How a Small Helical Binder Meets a Bacterial HIRAN Domain

Let's begin with a histidine. It sits on the target's surface between a lysine and a run of strand residues that includes an arginine, and it can offer a binder both a flat ring and a polar edge. What should a binder place against it, and against the positive charges around it? The target is a HIRAN domain-containing protein from bacteria, and the binder is a small helical protein. Every structure discussed here is a model, and every effect on binding is a prediction drawn from those modelled interfaces, not a measurement. Whether any of these designs really binds is unknown.

The target's sequence: MAFWKKSSPVDESLPKTDRGSGSFDDYVGVLVPKNAKVTMRLANSDPFQDELAALAGEDPELLTTATPARTLDQERVDAPIEVRIFSGRRVSGPVGFVPRGLESLYDEAVRRLDGRGAKPRIPVAVVQTKHGYRLDLLMGQTK

The starting binder's sequence: SLSPEELLLNNFEDTLNGSPGISDKRIQKVLDALLEDARAAGLDEKEVRRKAEEIIAAFKAAQ

Backbone model:
């Protein structure tokens, strides 16, 4: 039995503007590029090292964002976005925040996934840096 | 044992390094947020900016 092709049907069925790019700013009004190099690293993860370490031990294919886009009221006051992660069917405690100034990019990505009927969840990866565990949103692999 | 300044700058550095392809416009927004936090913490905003600009320069050189 052969493996299915390396390029998924999702990649080829999407408009070119929805297939991966070199920048997450290119997501404005565009959904689901398939570019593994497009990531956004959460801020302020130092208090959450135990949670991140636990997530690092999980199956990485199970890890997606659990935090929805901000409501209109939250946008009005520029509320921070505290991120929690699904690991399969479990949800983590907080693991960090969308960097200040980048919240609209997060909101837009989640909202466009929802508007296309996709699960409004962004895949994530736990990484180790010289300053501890961090969490990267895989913005270029959203569906 | 990390000072408030060190924590803010480490977070800023990690954010940039984990966000390849970030535009100059967005780097400026992240920098503005850092400086706002530095001010709220009573830190020397001019010194924080100087160190943050060194981090930005190193980040761009590594791109």
């Amino acid at each position: 039995m052969a493996f299915w092709k390396k390029s998924s049907p999702v990649d080829e069925s999407l408009p070119k503007t929805d297939r991966g790019s070199g920048s997450f700013d290119d997501y404005v009004g565009v959904l689901v590029p398939k570019n593994a190099k497009v990531t956004m690293r959460l801020a302020n993860s130092d208090p959450f090292q135990d949670e991140l370490a636990a997530l690092a031990g999980e199956d990485p294919e199970l890890l997606t964002t659990a935090t929805p886009a901000r409501t209109l009221d939250q946008e009005r006051v520029d509320a921070p976005i505290e991120v929690r992660i699904f690991s399969g069917r479990r949800v983590s405690g907080p693991v960090g925040f969308v960097p200040r100034g980048l919240e609209s990019l997060y909101d837009e990505a989640v909202r466009r996934l929802d508007g296309r009927g996709a699960k409004p969840r962004i895949p994530v990866a736990v990484v180790q840096t010289k300053h501890g565990y961090r969490l990267d949103l895989l913005m270029g692999q959203t569906k | 044992s990390l000072s408030p300044e060190e924590l803010l700058l480490n977070n800023f550095e990690d954010t940039l390094n984990g966000s390849p392809g970030i535009s100059d416009k967005r780097i400026q927004k992240v920098l503005d947020a850092l400086l706002e936090d530095a001010r709220a913490a009573g830190l020397d905003e001019k010194e924080v900016r100087r160190k943050a600009e060194e981090i930005i320069a190193a980040f761009k050189a590594a791109q």

The histidine is the target's H131, its neighbour is K130, and the arginine is R134. In the starting model, the binder's first helix covers this area. Its N10 lies against H131, E13 forms a salt bridge with K130, and D14 pairs with R134. The second helix covers a different patch, around the target's R100, G101, L102 and L105. This design is our first baseline.

Problem: Trial 1 makes three substitutions in the binder: N11E in the first helix, P20A in the loop after it, and V30A in the second helix. Does the interface tolerate them together?

Solution: N11E, P20A and V30A together are predicted to be damaging, by a large margin, and the baseline stays. Before the change, N11 hydrogen-bonds to the side chain and backbone of the target's N44 and touches A43, while P20 and V30 make only light contact. Afterwards the model finds no reliable placement. Glutamate is longer than asparagine and negatively charged, which may suit N44 poorly, but the three effects cannot be separated.

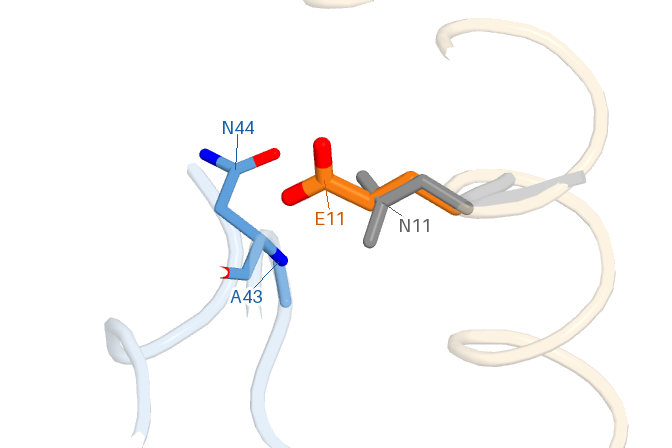
The binder's N11E beside the target's A43 and N44, with the old side chain gray, the new one orange and the target blue, laid onto the earlier pose. Dashes in these pictures mark polar contacts in a single prediction; the description keeps to bonds found in a majority of the models.

Problem: Trial 2 tests one substitution, N10Q, in the first helix. What does one extra carbon do for a side chain that keeps the same amide group?

Solution: N10Q is predicted to be beneficial, a plain gain, and it becomes the baseline. N10 rests against the target's H131. Q10 keeps that contact and adds a hydrogen bond to the target's D46, probably because the longer side chain reaches farther. The pose shifts too, and a few contacts made by D14, S19 and R26 disappear, so the gain has a price.

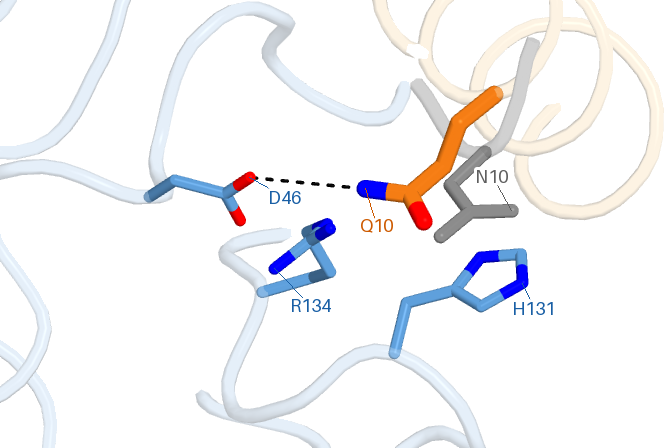
The binder's N10Q near the target's D46, H131 and R134.

Problem: Trial 3 pairs V30L with D37T, both in the second helix. Can a larger hydrophobic side chain and a neutral polar one serve here?

Solution: V30L with D37T is strongly disfavored by the calculation, and the baseline is unchanged. V30 sits against the target's L102, and D37 lies loosely near R100. The variant has no dependable pose. Threonine removes a negative charge close to a positive target residue, which may contribute, but the pair does not show which substitution matters more.

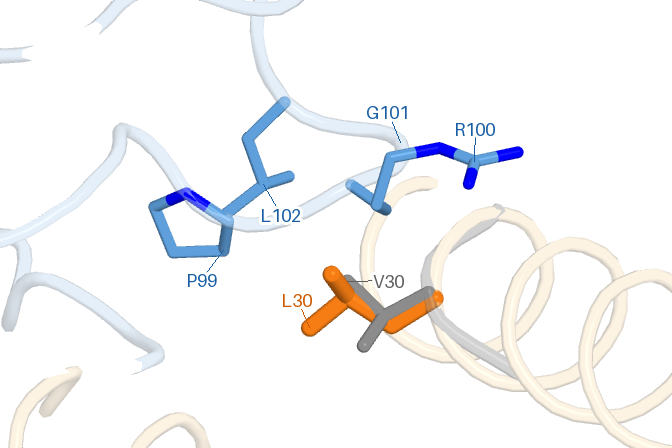
The binder's V30L near the target's P99, R100, G101 and L102, laid onto the earlier pose.

Problem: Trial 4 combines D14E and G18Y in the first helix. One keeps its charge and grows longer; the other turns a glycine into a large aromatic residue. Does the helix still fit?

Solution: D14E with G18Y is predicted to bring a large loss, so the baseline holds. D14 hydrogen-bonds to the target's H131 and forms a salt bridge with R134, while the backbone of G18 hydrogen-bonds to T39. None of this can be confirmed in the variant, whose placement is uncertain. Tyrosine's bulk may crowd a spot where glycine has no side chain, though D14E changes at the same time.

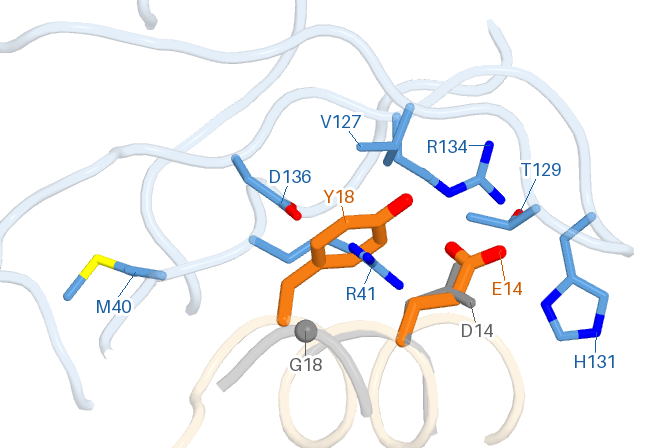
The binder's D14E and G18Y near the target's R41, T129, H131 and R134, laid onto the earlier pose.

Problem: Trial 5 joins E13A in the first helix to K29Y in the second. What happens when a charge is removed from each?

Solution: E13A and K29Y together are expected to reduce affinity greatly, and the baseline remains. E13 forms a salt bridge with the target's K130, and K29 lies along G101. The model gives the variant no trustworthy pose. Alanine cannot form that salt bridge, a likely cost, but this trial cannot say how much K29Y adds.

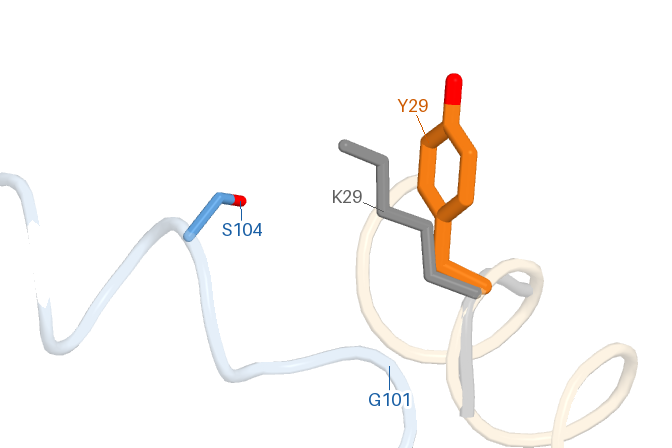
The binder's K29Y near the target's G101 and S104, laid onto the earlier pose.

Problem: Trial 6 brings N11Q, P20V and V30M together. Is a longer amide at position 11 acceptable in this company?

Solution: N11Q, P20V and V30M are predicted to be neutral as a set, so the baseline is kept. N11's hydrogen bonds to the target's N44 are gone, and Q11 only grazes N44 and D46. In exchange, the backbone of V20 pairs with T39, and M30 still covers L102. Gains and losses may roughly cancel.

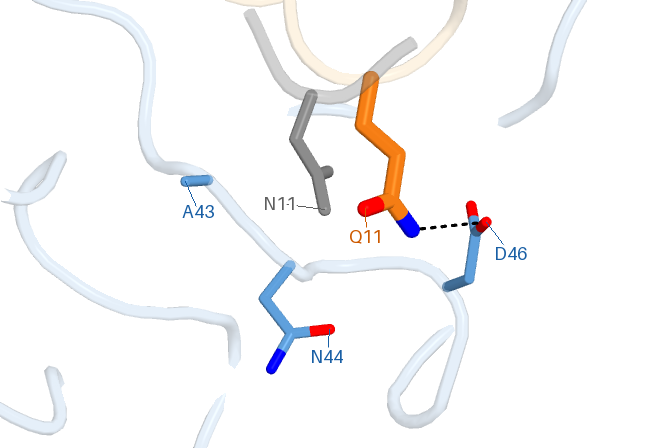
The binder's N11Q near the target's A43, N44 and D46.

Problem: Trial 7 makes N11D alone. Asparagine and aspartate are nearly the same size, so does the added negative charge matter?

Solution: N11D is predicted to be deleterious, a plain loss, and is not carried forward. D11 keeps a hydrogen bond to the backbone of the target's N44 and touches A43, but the bond to N44's side chain is lost. So is the one between the binder's Q10 and D46. Fewer polar contacts offer a plausible reason.

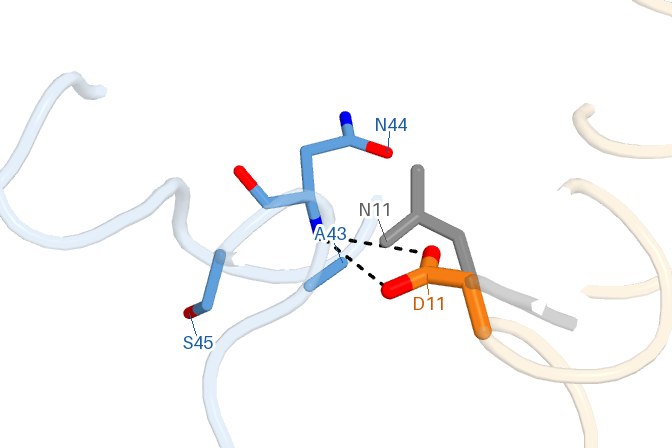
The binder's N11D near the target's A43, N44 and S45.

Problem: Trial 8 keeps N11D and adds R26N in the second helix, both made on the same baseline as before. Can a distant partner change the verdict?

Solution: N11D with R26N is predicted to be advantageous, a plain gain, and the pair becomes the baseline. D11 behaves as it did alone, so adding R26N is what separates this result from the previous loss. R26 rests against the target's L105; N26 instead hydrogen-bonds to D25 and lies against L102. Contacts made by the binder's D14 and S19 with R41 also return. Arginine could pair with D25 as well, so charge alone does not explain the benefit.

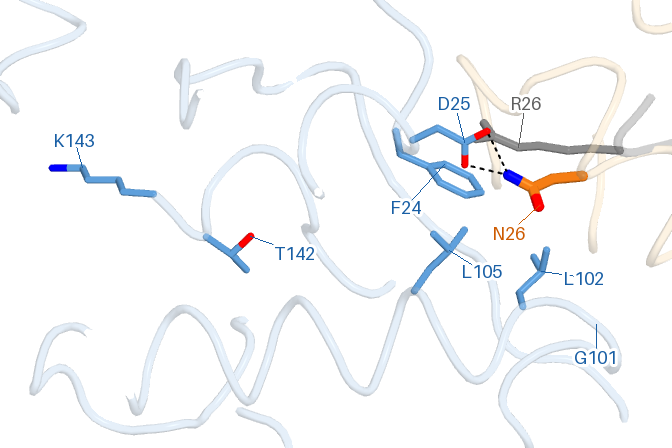
The binder's R26N near the target's D25, L102 and L105.

Problem: Trial 9 places a polar side chain on the first helix's glycine, with G18Q as the only substitution. Is there room for it?

Solution: G18Q is predicted to be damaging, and severely so; the baseline stays. G18's backbone hydrogen-bonds to the target's T39, and no dependable arrangement survives the change. As a single substitution, it shows that position 18 is sensitive in its own right. The likeliest reason is size, since even a flexible polar side chain needs space that glycine leaves empty.

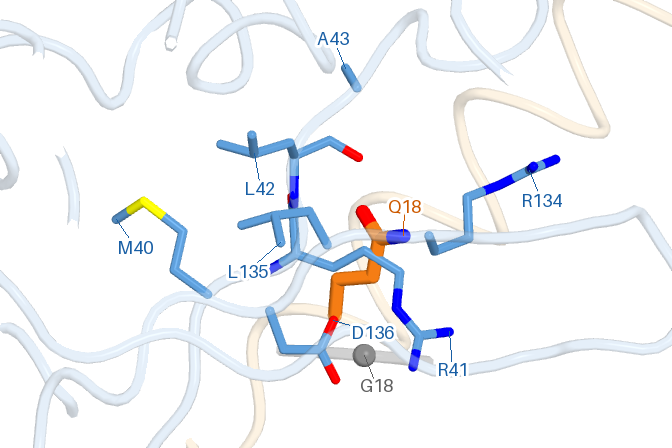
The binder's G18Q near the target's M40, R41, A43 and R134, laid onto the earlier pose.

Problem: Trial 10 makes K29L in the second helix, replacing a charged side chain with a hydrophobic one. Could leucine take over the same surface?

Solution: K29L brings a large predicted loss, and the baseline holds. K29 lies against the target's G101, but L29 has no lasting contact with the target, and the whole pose moves. Leucine lacks lysine's charge and length, which may matter, though the contacts do not show why the shift is so costly.

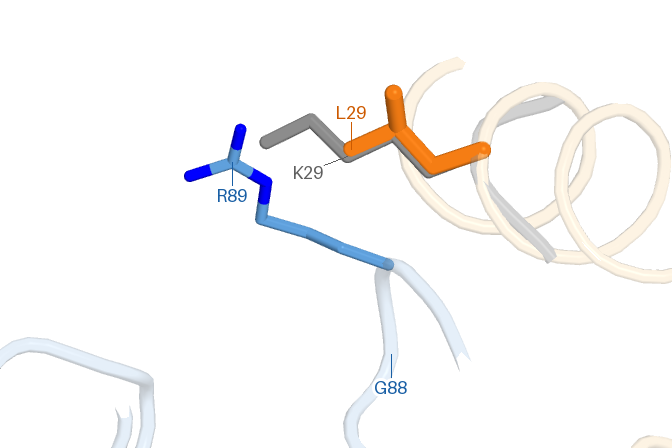
The binder's K29L with the target's G88 and R89, the old binder laid onto the new pose.

Problem: Trial 11 combines D11V, T15F and N26R. Two polar residues become hydrophobic, and arginine returns at position 26. What does the model make of it?

Solution: D11V, T15F and N26R are heavily disfavored by the calculation, leaving the baseline as it was. D11 bonds to the backbone of the target's N44, T15 touches P99, and N26 bonds to D25. The variant's pose is too uncertain to trace these. Valine cannot replace D11's polar contact, but blame cannot be divided among the three.

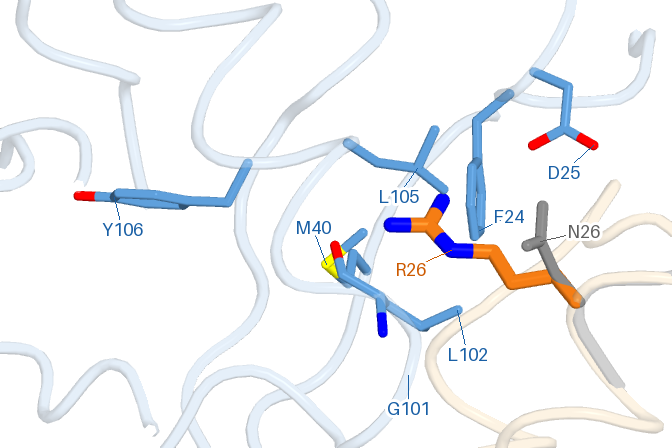
The binder's N26R near the target's D25, L102 and L105, laid onto the earlier pose.

Problem: Trial 12 pairs D11H in the first helix with I22M in the loop. Can histidine do aspartate's work?

Solution: D11H with I22M is expected to reduce affinity sharply, so the baseline stands. H11 finds a new hydrogen bond with the target's D46 but gives up A43 and N44. M22 leaves F24 and makes only slight contact with L102 and T142. The binder's D14 also loses H131. A new bond evidently does not make up for the disruption, though which substitution causes it is unclear.

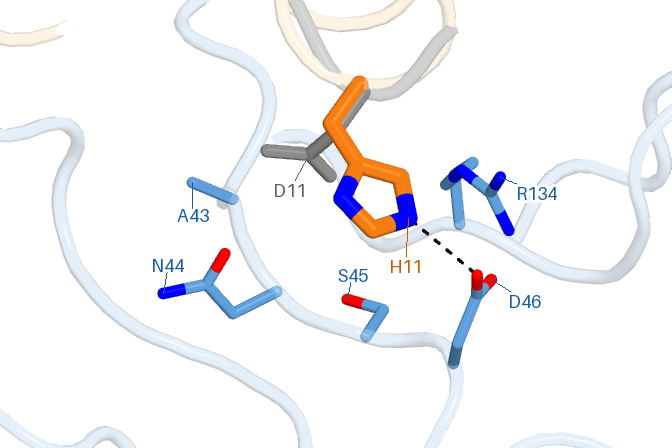
The binder's D11H near the target's A43, N44 and D46.

Problem: Trial 13 tries T15K in the first helix with I22F in the loop. Does adding a positive charge and an aromatic ring help?

Solution: T15K and I22F are predicted to be highly damaging together, and neither is adopted. T15 sits against the target's P99, and I22 against F24. The model loses its grip on the variant's position. A new positive charge near the target's R41 and R100 may be unwelcome, but I22F could be equally responsible.

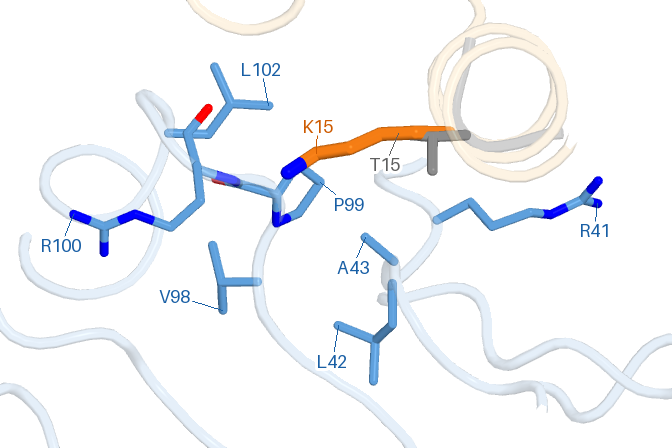
The binder's T15K near the target's R41, P99 and R100, laid onto the earlier pose.

Problem: Trial 14 makes E5Q and Q10N in the first helix and S19R in the loop. Position 10 returns to asparagine while the loop gains a long positive side chain. How do they fare together?

Solution: E5Q, Q10N and S19R are expected to enhance affinity, a plain gain, and together become the baseline. Position 5 touches nothing on the target before or after. N10 keeps both the hydrogen bond and the close contact with H131. S19 bonds to the backbone of the target's R41, whereas R19 bonds to the backbone of T39 and lies against it, perhaps helped by its length. The pose shifts, and E13's salt bridge with K130 reappears. No single substitution can claim the credit.

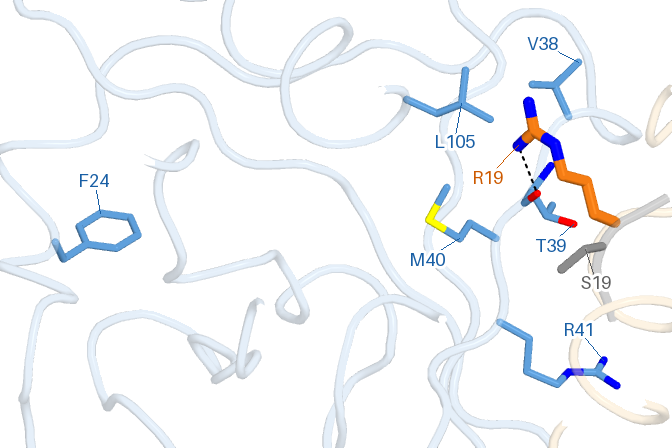
The binder's S19R near the target's T39, M40 and R41.

Problem: Trial 15 combines P4A, D11A and N26F. What if two polar contact residues are replaced by a tiny side chain and a large ring?

Solution: P4A, D11A and N26F carry a large predicted loss, and the baseline is retained. P4 has no target contact to lose. D11 bonds to the backbone of the target's N44, and N26 lies against L102, but the variant yields no believable pose. Alanine cannot make D11's hydrogen bond, one possible cost among several.

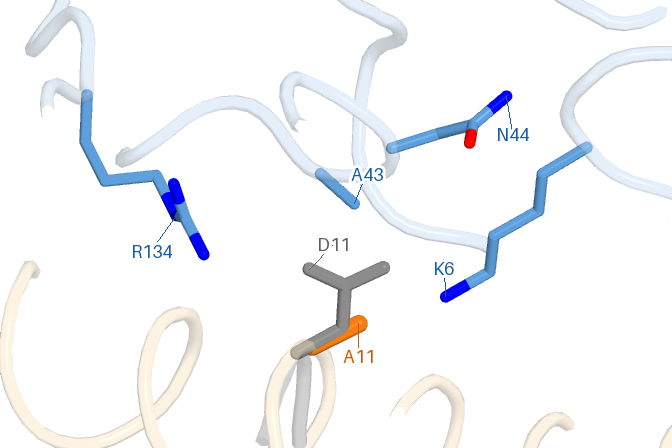
The binder's D11A near the target's A43, N44 and R134, laid onto the earlier pose.

Problem: Trial 16 changes two first-helix residues that lie away from the target, P4R and L8M. Do positions without contacts matter?

Solution: P4R with L8M is predicted to be tolerated, with no real change, so the baseline is kept. Neither position touches the target before or after. The binder's D14 gains a hydrogen bond to T129, yet the overall prediction barely moves. Their lack of contact fits that result.

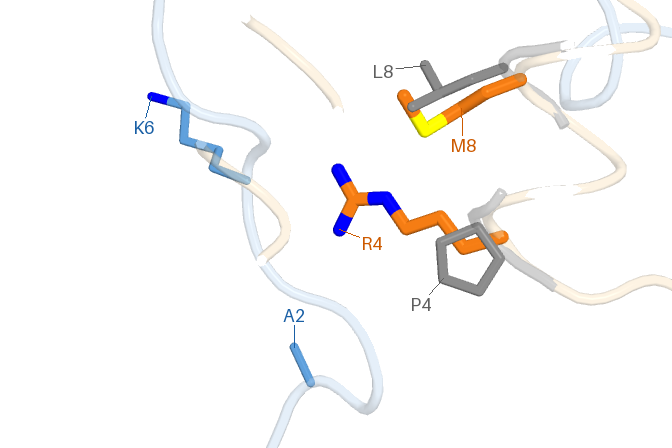
The binder's P4R and L8M, with the target's A2 and K6.

Problem: Trial 17 makes E13K in the first helix, with E36D and A40H in the second. What follows from reversing one charge while shortening another acid?

Solution: E13K, E36D and A40H are predicted to be deleterious on a large scale, and the baseline survives. E13 pairs with the target's K130 and touches H131, E36 pairs with R100, and A40 makes no contact. No stable picture of the variant emerges. Lysine facing K130 should repel it, a probable contributor, but the other two changes remain entangled with it.

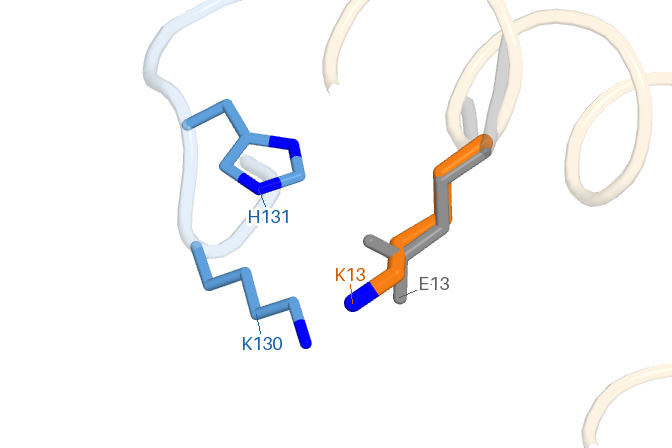
The binder's E13K facing the target's K130 and H131, laid onto the earlier pose.

Problem: Trial 18 makes E13A by itself. How much depends on this one acid?

Solution: E13A alone is predicted to be severely damaging, and the baseline is not replaced. E13's salt bridge with the target's K130 and its contact with H131 can no longer be placed with confidence. Alanine has neither the charge nor the reach to restore them, which is the simplest explanation.

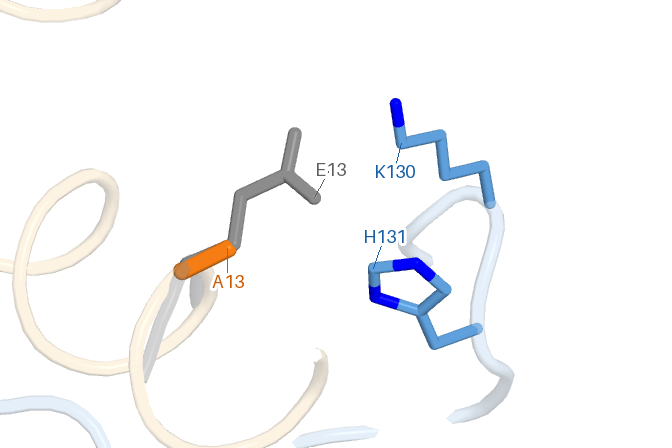
The binder's E13A facing the target's K130 and H131, laid onto the earlier pose.

The overall best is therefore the baseline set in trial 14, with a large predicted gain over the start. It differs from the starting design by E5Q, N11D, S19R and R26N; position 10 is asparagine again.

The best design's sequence: SLSPQELLLNDFEDTLNGRPGISDKNIQKVLDALLEDARAAGLDEKEVRRKAEEIIAAFKAAQ

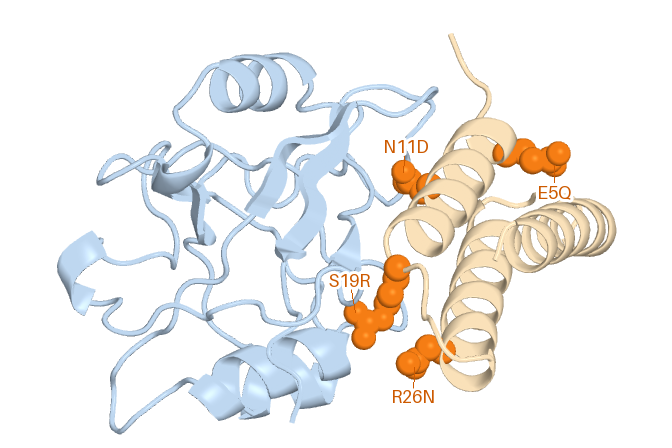
The whole final complex, with the target pale blue, the binder pale orange and the side chains that differ from the start shown as orange spheres.

What does this target want from a binder? The predictions favor acids on the first helix, opposite the target's positive patch. E13 meets K130, and its loss alone is costly. D14 meets R134 and H131, although its only replacement, glutamate, was tried alongside G18Y. At position 10 an amide suits H131, and both asparagine and glutamine appear in favored designs.

Position 11 calls for a small polar side chain near A43 and N44. Aspartate is favored only in company with N26, and glutamine is neutral in a mixed set; glutamate, valine, histidine and alanine all appear in losing combinations. Position 18 should remain glycine, since a side chain there is costly even on its own. R19 is a reasonable choice for reaching T39, with its credit shared.

On the second helix, N26 is favored beside D25 and L102, while K29 should not become leucine. V30 gives L102 a hydrophobic partner, and E36 and D37 offer negative charge to R100, though neither acid has been tested alone. Avoid removing or reversing the charge at position 13, filling the space at glycine 18, and placing a hydrophobic residue at 29. Be cautious with changes at T15 and I22, which appear only in losing combinations.